# Shaping a nanobody for a lipoic acid-binding regulatory protein

The target is a lipoic acid-binding regulatory protein from Desulfuromonadales, or possibly one domain of it. The site of interest spans several strands and nearby loops, with a little helix, and it mixes charged, polar and hydrophobic side chains.

Target sequence: MTTESVSLQEFPCDYLFKAFGPATAEAAFADRVHAAVNRVTCVSRDALRLRHSRQGSYLCVSIVVYLHNEQQRQRIYQHLRAVEGLKYLL

The binder is a 121-residue nanobody, with three variable loops (CDR1, CDR2 and CDR3) on a supporting framework.

Starting sequence: QLQLVETGGGLVKPGGSLRLSCVVSGFTGGADEMAWVRQAPGKELEWVSSIDPYDGTTYYEDSVKGRFTISTDNAKNTLYLQMSSLKPEDTAVYYCARIGDDENGELSIHWGQGTQVTVSS

Computed backbone of the complex, before any changes:
Amino acid sequence: MTTESVSLQEFPCDYLFKAFGPATAEAAFADRVHAAVNRVTCVSRDALRLRHSRQGSYLCVSIVVYLHNEQQRQRIYQHLRAVEGLKYLL
Amino acid sequence: QLQLVETGGGLVKPGGSLRLSCVVSGFTGGADEMAWVRQAPGKELEWVSSIDPYDGTTYYEDSVKGRFTISTDNAKNTLYLQMSSLKPEDTAVYYCARIGDDENGELSIHWGQGTQVTVSS
Repeated sequence: MTTESVSLQEFPCDYLFKAFGPATAEAAFADRVHAAVNRVTCVSRDALRLRHSRQGSYLCVSIVVYLHNEQQRQRIYQHLRAVEGLKYLL
Repeated sequence: QLQLVETGGGLVKPGGSLRLSCVVSGFTGGADEMAWVRQAPGKELEWVSSIDPYDGTTYYEDSVKGRFTISTDNAKNTLYLQMSSLKPEDTAVYYCARIGDDENGELSIHWGQGTQVTVSS
């Protein structure tokens, strides 16, 4: 295995993205995450799952995306990193 | 003061195993996520695995699934990463991270200093 940026995933596949952001304005962050993903591939709002942090200070947005290739995964990460209010992206 | 200290890194041959430990001290409030993140020479940080200490849910990056196991020992305030079937591509500095509210209710992330893992034939 080389050190090059080579995908080890078998595509197509379902992939989980998880974004942490502000808990205030409850739907706004989730909408921005959804919109960021939809710049790359079309995903229903029903694919989102929201969870508040145990202390209530932030929102964890989980979204499962059907990916056809590594470029889609990288483009989704690129767009998610630009989401306003994003605190952490897994 | 909250501190994270990683140990357990080292030099290992391909196919070998290591267990990394991350001891958390200085603040005992609950975390929402604990994670391992690695950085190979000349590369960007890459998330490896995370665990929700509240409910025990675990997540793994695809290239480590089936080879790495994340776990916690709450009595020791310690996060572990059991690594097996190691490959040269796993060579990196491994950092532990804690995401959660601080005592002021603000989202914070804290990092350890990192421990070197080198996989070489």

Residues are numbered sequentially along each chain, not by an antibody scheme. All structures here are predictions, and each mutation's effect is inferred from them rather than measured. Every step modifies the best design so far, beginning with one that has no reliable placement on the target.

## 1. G30->Y and D52->Q

G30 sits in the binder's CDR1 and D52 in its CDR2, neither with known contacts. Is the G30->Y, D52->Q variant predicted to bind more tightly than the start? No, modelled binding is essentially unchanged, so the starting design stays.

Y30 rests against target R54, and Q52 touches and hydrogen-bonds to target R51. Both are reasonable partners for arginine, but plausible contacts need not add up to a gain.

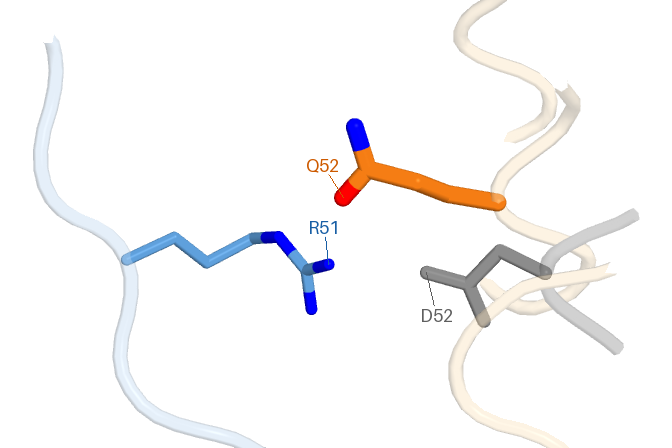
D52->Q beside target R51, with the old side chain gray, the new one orange and the target blue. Here and below, any dashes link polar atoms that lie close in one sampled model; the text counts only contacts that most of the models share.

## 2. E33->M and I99->Y

E33->M removes a charge from CDR1, and I99->Y puts an aromatic ring in CDR3. Neither original residue has a defined partner yet. Should this count as a gain-of-binding variant? No, it is predicted to lose binding and is set aside. Its placement is also uncertain, so contacts cannot explain the loss.

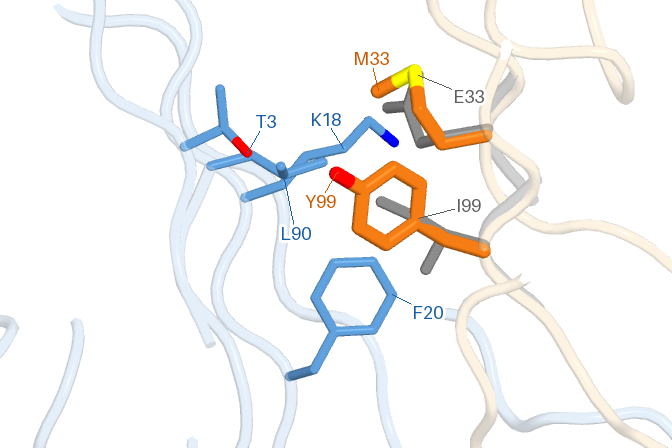
E33->M and I99->Y near target K18, F20 and L90, with the old binder laid onto the new pose.

## 3. Y54->L and D101->I

Y54->L in CDR2 and D101->I in CDR3 give the still unplaced binder two aliphatic side chains. Would they be a step backward? No, the prediction is more like standing still. No dependable binding arrangement emerges, and neither mutation is kept.

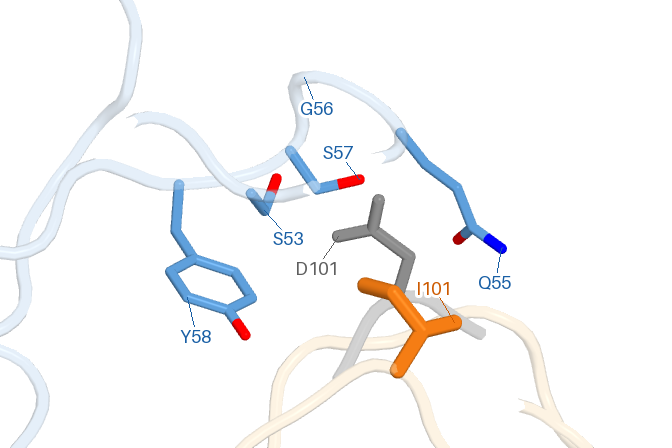
D101->I beside target S53, Q55, G56, S57 and Y58.

## 4. Y54->T and L107->R

Y54->T shrinks a CDR2 side chain, and L107->R puts a positive charge in CDR3, again at positions with no established contacts. Is this an improvement over the best design so far? No, it is a predicted step backward, and the start is retained. With neither design reliably placed, the cause stays open.

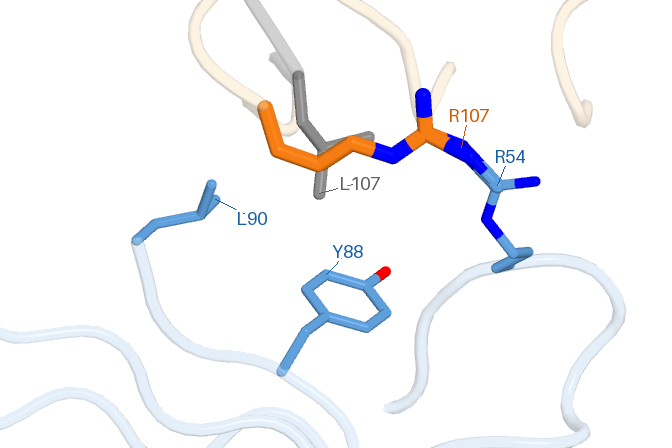
L107->R near target R54, Y88 and L90, with the old binder laid onto the new pose.

## 5. I99->F and D101->E

In CDR3, whose contacts remain unknown, I99->F adds a ring and D101->E lengthens an acid by one carbon. If we introduce both, does predicted binding go down? No, it goes up, and this becomes the best design so far.

F99 lies against target F20. E101 nestles into the target loop from S53 to Y58, hydrogen-bonding to S53 and S57 and to the backbone of Q55 and S57. Glutamate's extra reach may anchor the binder while the two rings bury hydrophobic surface, though neither mutation can be credited alone.

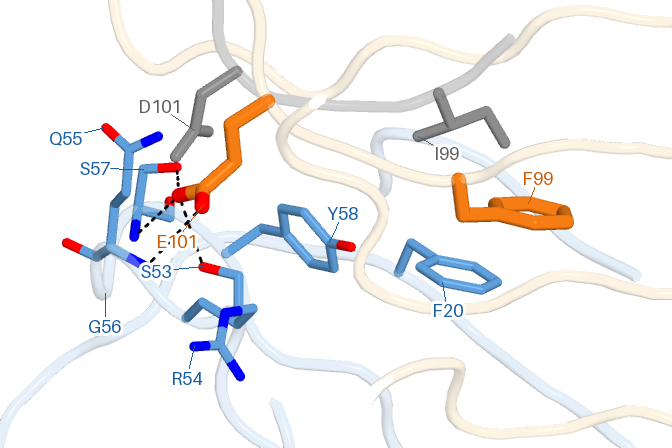
D101->E and I99->F with target F20 and the target loop from S53 to Y58.

## 6. E33->T and L107->P

Binder E33 now forms salt bridges with target K18 and R51, while binder L107 sits against target F20, Y58 and K87. Do E33->T and L107->P reduce binding? Yes, the predicted loss is large, and both are discarded.

The binder no longer has a clear position. Threonine cannot form salt bridges, and proline offers less hydrophobic reach while constraining the backbone, so either could be responsible.

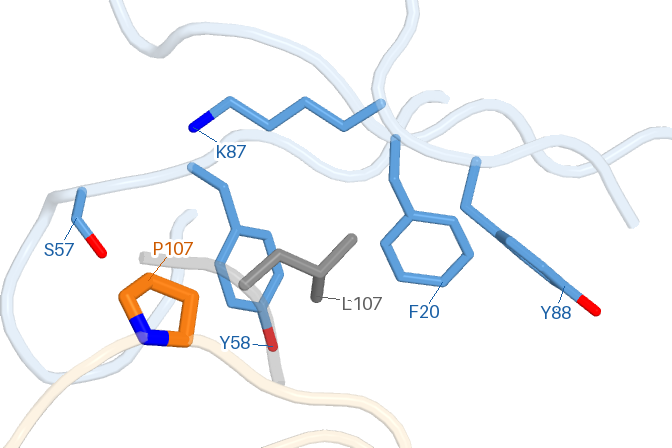
L107->P near target F20, Y58 and K87, with the variant laid onto the earlier design's pose.

## 7. Y54->R and G100->V

The binder's Y54 leans on target R54, and its CDR3 residue G100 grazes target Y58. Does the Y54->R, G100->V variant bind more tightly than the best design so far? No, predicted binding is weaker, so the pair is dropped.

There is no trustworthy pose to inspect. The new arginine might repel the target's own, or valine might crowd a turn that suits glycine.

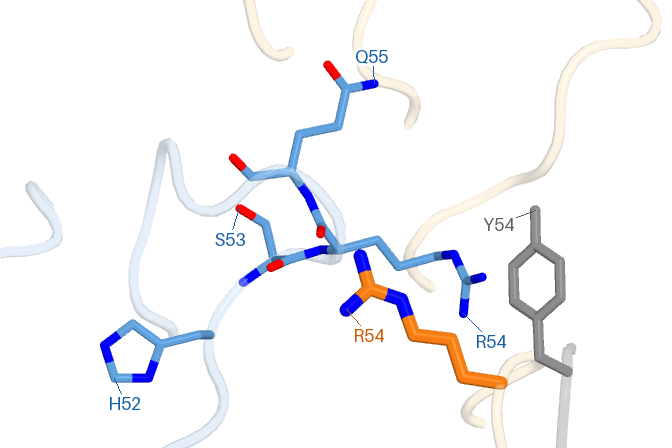
Y54->R near target H52 through Q55, with the variant laid onto the earlier design's pose.

## 8. E33->W and Y54->Q

E33->W replaces the acid paired with target K18 and R51, and Y54->Q replaces the ring against target R54. Should we expect a gain of binding? No, the variant loses binding in the prediction and is not kept.

W33 contacts target F20, R51, Y58 and C60, and Q54 still meets target R54. However, the salt bridges vanish, as does framework packing on target Y77 and L8. Added bulk seems a poor substitute for charge pairing here.

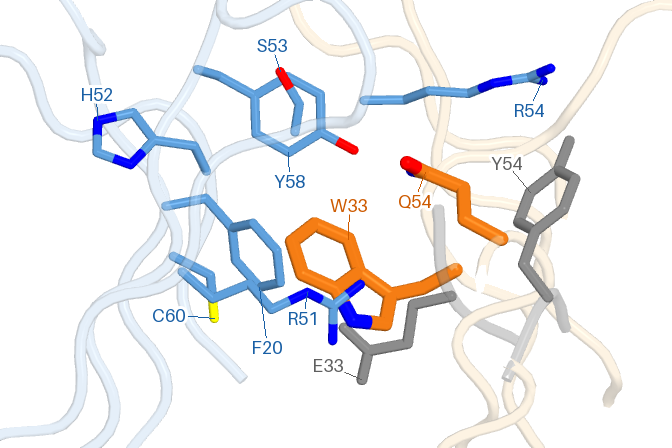
E33->W and Y54->Q among target F20, R51, R54, Y58 and C60.

## 9. G30->P and Y59->E

Neither G30 in CDR1 nor Y59 in CDR2 touches the target consistently. Would G30->P with Y59->E set the binder back? No, it is a predicted step forward, and both mutations carry on.

E59 forms a salt bridge with target K18 and rests on target L16, while P30 brushes target R54. Elsewhere, binder F99 reaches target L90 and binder E61 hydrogen-bonds to target Q9. Some framework packing is lost, but so is a close approach between two acids, binder D62 and target D14. Better charge matching is a likely contributor, and proline may also steady CDR1.

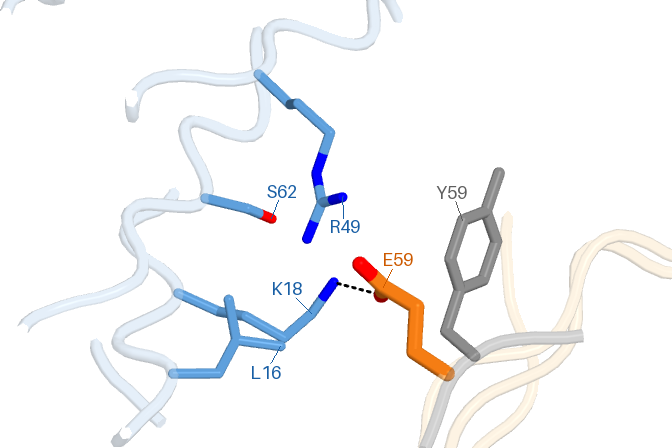
Y59->E with target L16, K18, R49 and S62.

## 10. T57->S and G105->Q

Binder T57 in CDR2 has no lasting contact, and G105 in CDR3 hydrogen-bonds through its backbone to target S57. Do T57->S and G105->Q improve on the best design so far? Yes, predicted binding improves, and both are adopted.

The new serine still has no steady partner, and Q105 keeps the same backbone bond, so their own contacts do not explain the gain. Binder E101 adds a hydrogen bond to the backbone of target R54, hinting at an indirect effect on loop fit.

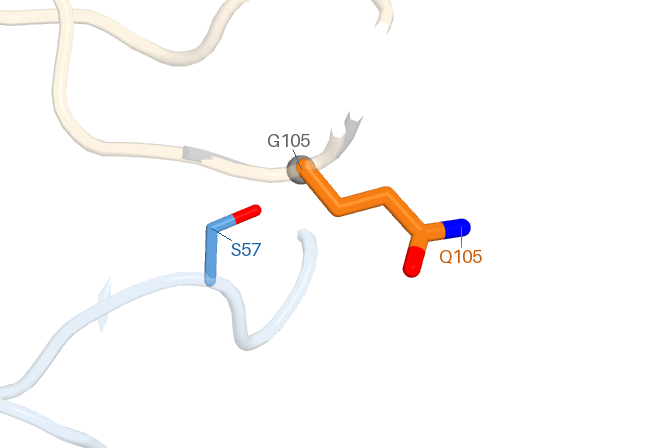
G105->Q beside target S57.

## 11. F99->L and Q105->D

Binder F99 now touches target F20, Y88 and L90, and binder Q105 holds its backbone bond to target S57. If we introduce F99->L and Q105->D, does binding go down? Yes, it is predicted to drop sharply, so F99 and Q105 stay.

L99 reaches only target F20, and D105 merely skims target S57. Binder K43 also comes close to the similarly charged target R73. Leucine probably covers the hydrophobic patch less well, though the lost hydrogen bond may matter too.

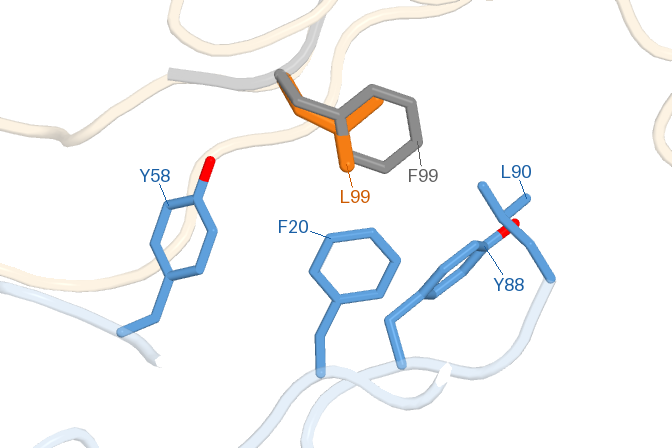
F99->L with target F20, Y58, Y88 and L90.

## 12. D32->W and G100->W

In CDR1, D32 fits against target S53 and Y58 and makes hydrogen bonds with target R51, Y58 and the R54 backbone. Binder G100 only just meets target Y58. Do D32->W and G100->W reduce predicted binding? Yes, by a wide margin, and neither is retained.

W32 spreads over target F20, R51 through S53, and Y58 through C60, while W100 finds no steady partner. Binder E101 and Q105 lose hydrogen bonds to the target loop, although E101 gains another. The bulky rings may disturb a precise polar fit.

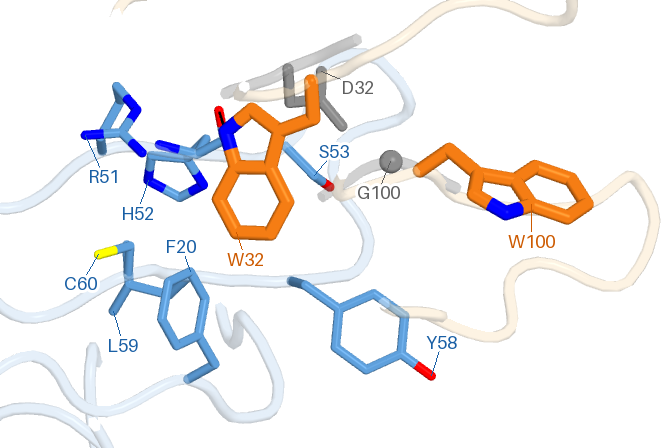
D32->W and G100->W with target F20, R51 through S53, and Y58 through C60.

## 13. D52->I and D55->P

In CDR2, D52 forms salt bridges with target R51 and R54, and D55 lightly touches the latter. Is the D52->I, D55->P variant expected to bind more tightly? Yes, it is predicted to be tighter and becomes the best design so far.

I52 keeps the packing against target R51, P55 has no regular contact, and binder P30 settles onto target R54. The contacts do not fully explain a gain that costs salt bridges. Isoleucine may suit the hydrocarbon part of arginine, or proline may favor a useful loop shape.

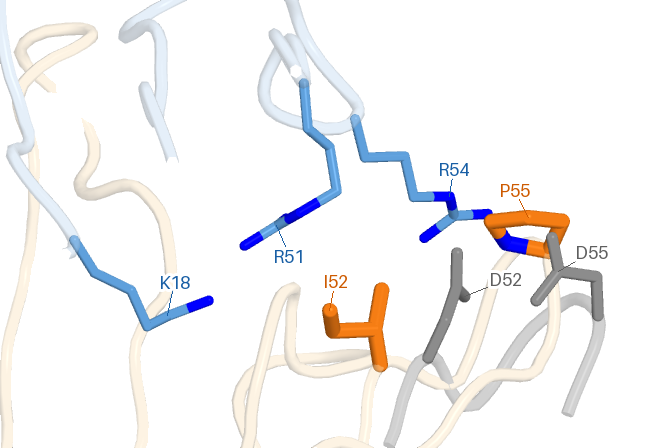
D52->I and D55->P with target K18, R51 and R54.

## 14. D32->W and I52->E

Binder D32 still hydrogen-bonds to target Y58 and the R54 backbone, and binder I52 lies along target R51. Should D32->W with I52->E be considered a gain of binding? No, the computed loss is large, and the pair is rejected.

The variant has no reliable placement. Tryptophan at 32 is the natural suspect, since it also features in step 12, but the glutamate may share the blame.

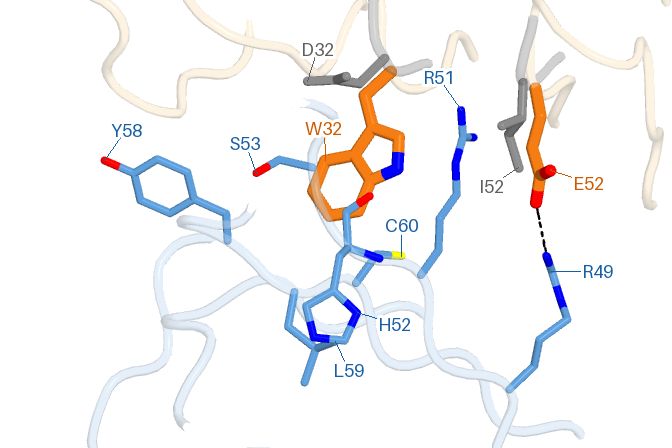
D32->W and I52->E near target R49, R51, S53 and Y58.

## 15. I52->W and L107->W

I52->W enlarges the side chain against target R51, and L107->W enlarges the one against target F20, Y58 and K87. Would this be a step backward? Yes, predicted binding worsens greatly, so I52 and L107 remain.

Both tryptophans keep those partners, and W107 adds target S57 and Y88. But binder F99 loses target Y88 and L90, binder D32 loses its hydrogen bond to target Y58, and binder K43 nears target R73. The larger rings appear to gain contact at the expense of other residues.

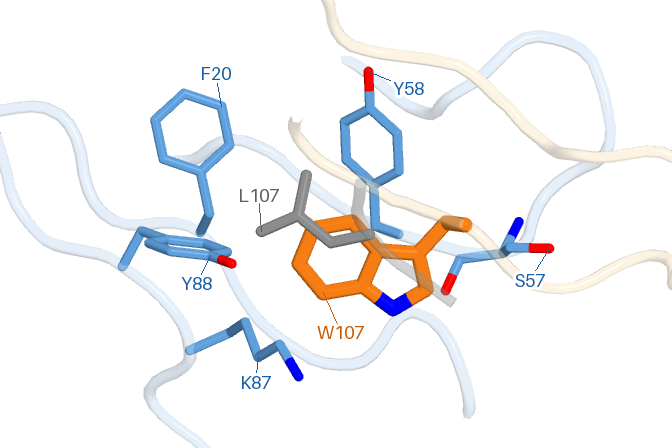
L107->W among target F20, S57, Y58, K87 and Y88.

## 16. P30->S and G100->S

Binder P30 rests on target R54, and binder G100 sits at the edge of target Y58. Is the P30->S, G100->S variant an improvement? No, it is predicted to be a long way behind and is left out.

S30 shifts to target Q55, making a hydrogen bond, and S100 still only grazes target Y58. Binder D32 even gains a salt bridge with target R51. These contacts do not account for the loss, which may reflect the distinctive backbone shapes that proline and glycine support.

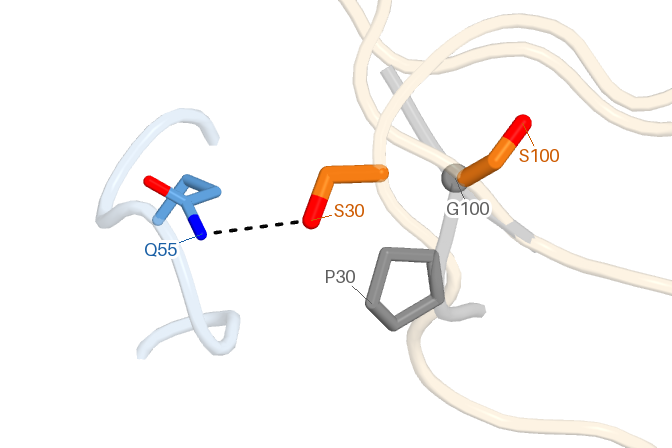
P30->S and G100->S with target Q55, the old binder laid onto the new pose.

## 17. E59->R and L107->F

Binder E59 now forms salt bridges with target K18 and R49, while binder L107 still meets target F20, Y58 and K87. Do E59->R and L107->F reduce binding? Yes, modelled binding falls steeply, and neither is kept.

R59 has no stable contact, F107 adds target Y88, and binder E101 loses its bond to the backbone of target R54. Reversing a charge beside two basic residues is probably costly, though the larger ring may contribute.

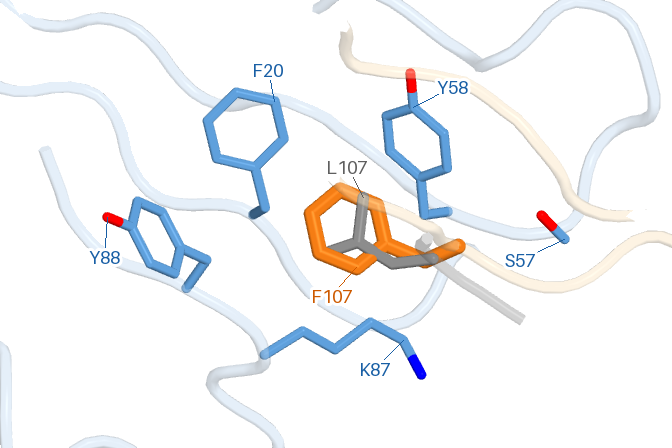
L107->F among target F20, S57, Y58, K87 and Y88.

## What this target wants from a binder

The best design overall comes from step 13 and is predicted to bind far better than the start, with a confidently modelled interface. It carries G30->P, D52->I, D55->P, T57->S, Y59->E, I99->F, D101->E and G105->Q.

Final sequence: QLQLVETGGGLVKPGGSLRLSCVVSGFTGPADEMAWVRQAPGKELEWVSSIIPYPGSTEYEDSVKGRFTISTDNAKNTLYLQMSSLKPEDTAVYYCARFGEDENQELSIHWGQGTQVTVSS

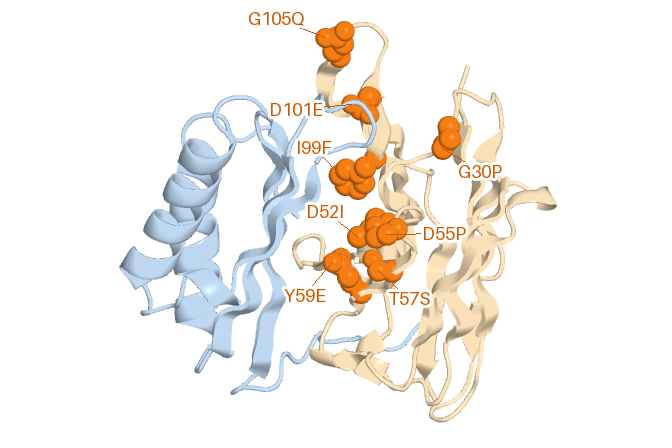
The final complex, with the target pale blue, the binder pale orange and the side chains that differ from the start as orange spheres.

Because the mutations come in pairs, preferences at single positions are inferences. The predictions favor acids facing the target's basic residues: binder E33 with target K18 and R51, and binder E59 with target K18 and R49. Binder E44 and E106 add salt bridges to target R81 and K87, respectively. Position 52 is an exception, where isoleucine serves against target R51.

They also favor well-fitted hydrophobic side chains. Binder F99 covers target F20, Y88 and L90, and binder L107 meets target F20, Y58 and K87. The binder's W47, I109 and W111 extend that packing.

The target loop from S53 to Y58 is best matched by hydrogen-bonding partners, namely binder E101, D32 and the backbone of Q105. Proline at binder positions 30 and 55 and glycine at 100 may help shape the surrounding loops.

The predictions argue against removing the acids at binder positions 33 and 59, shrinking F99, replacing G100 or L107, and putting tryptophan at 32, 33 or 52. On this surface, they favor preserving the charge pairs and loop hydrogen bonds over adding bulk.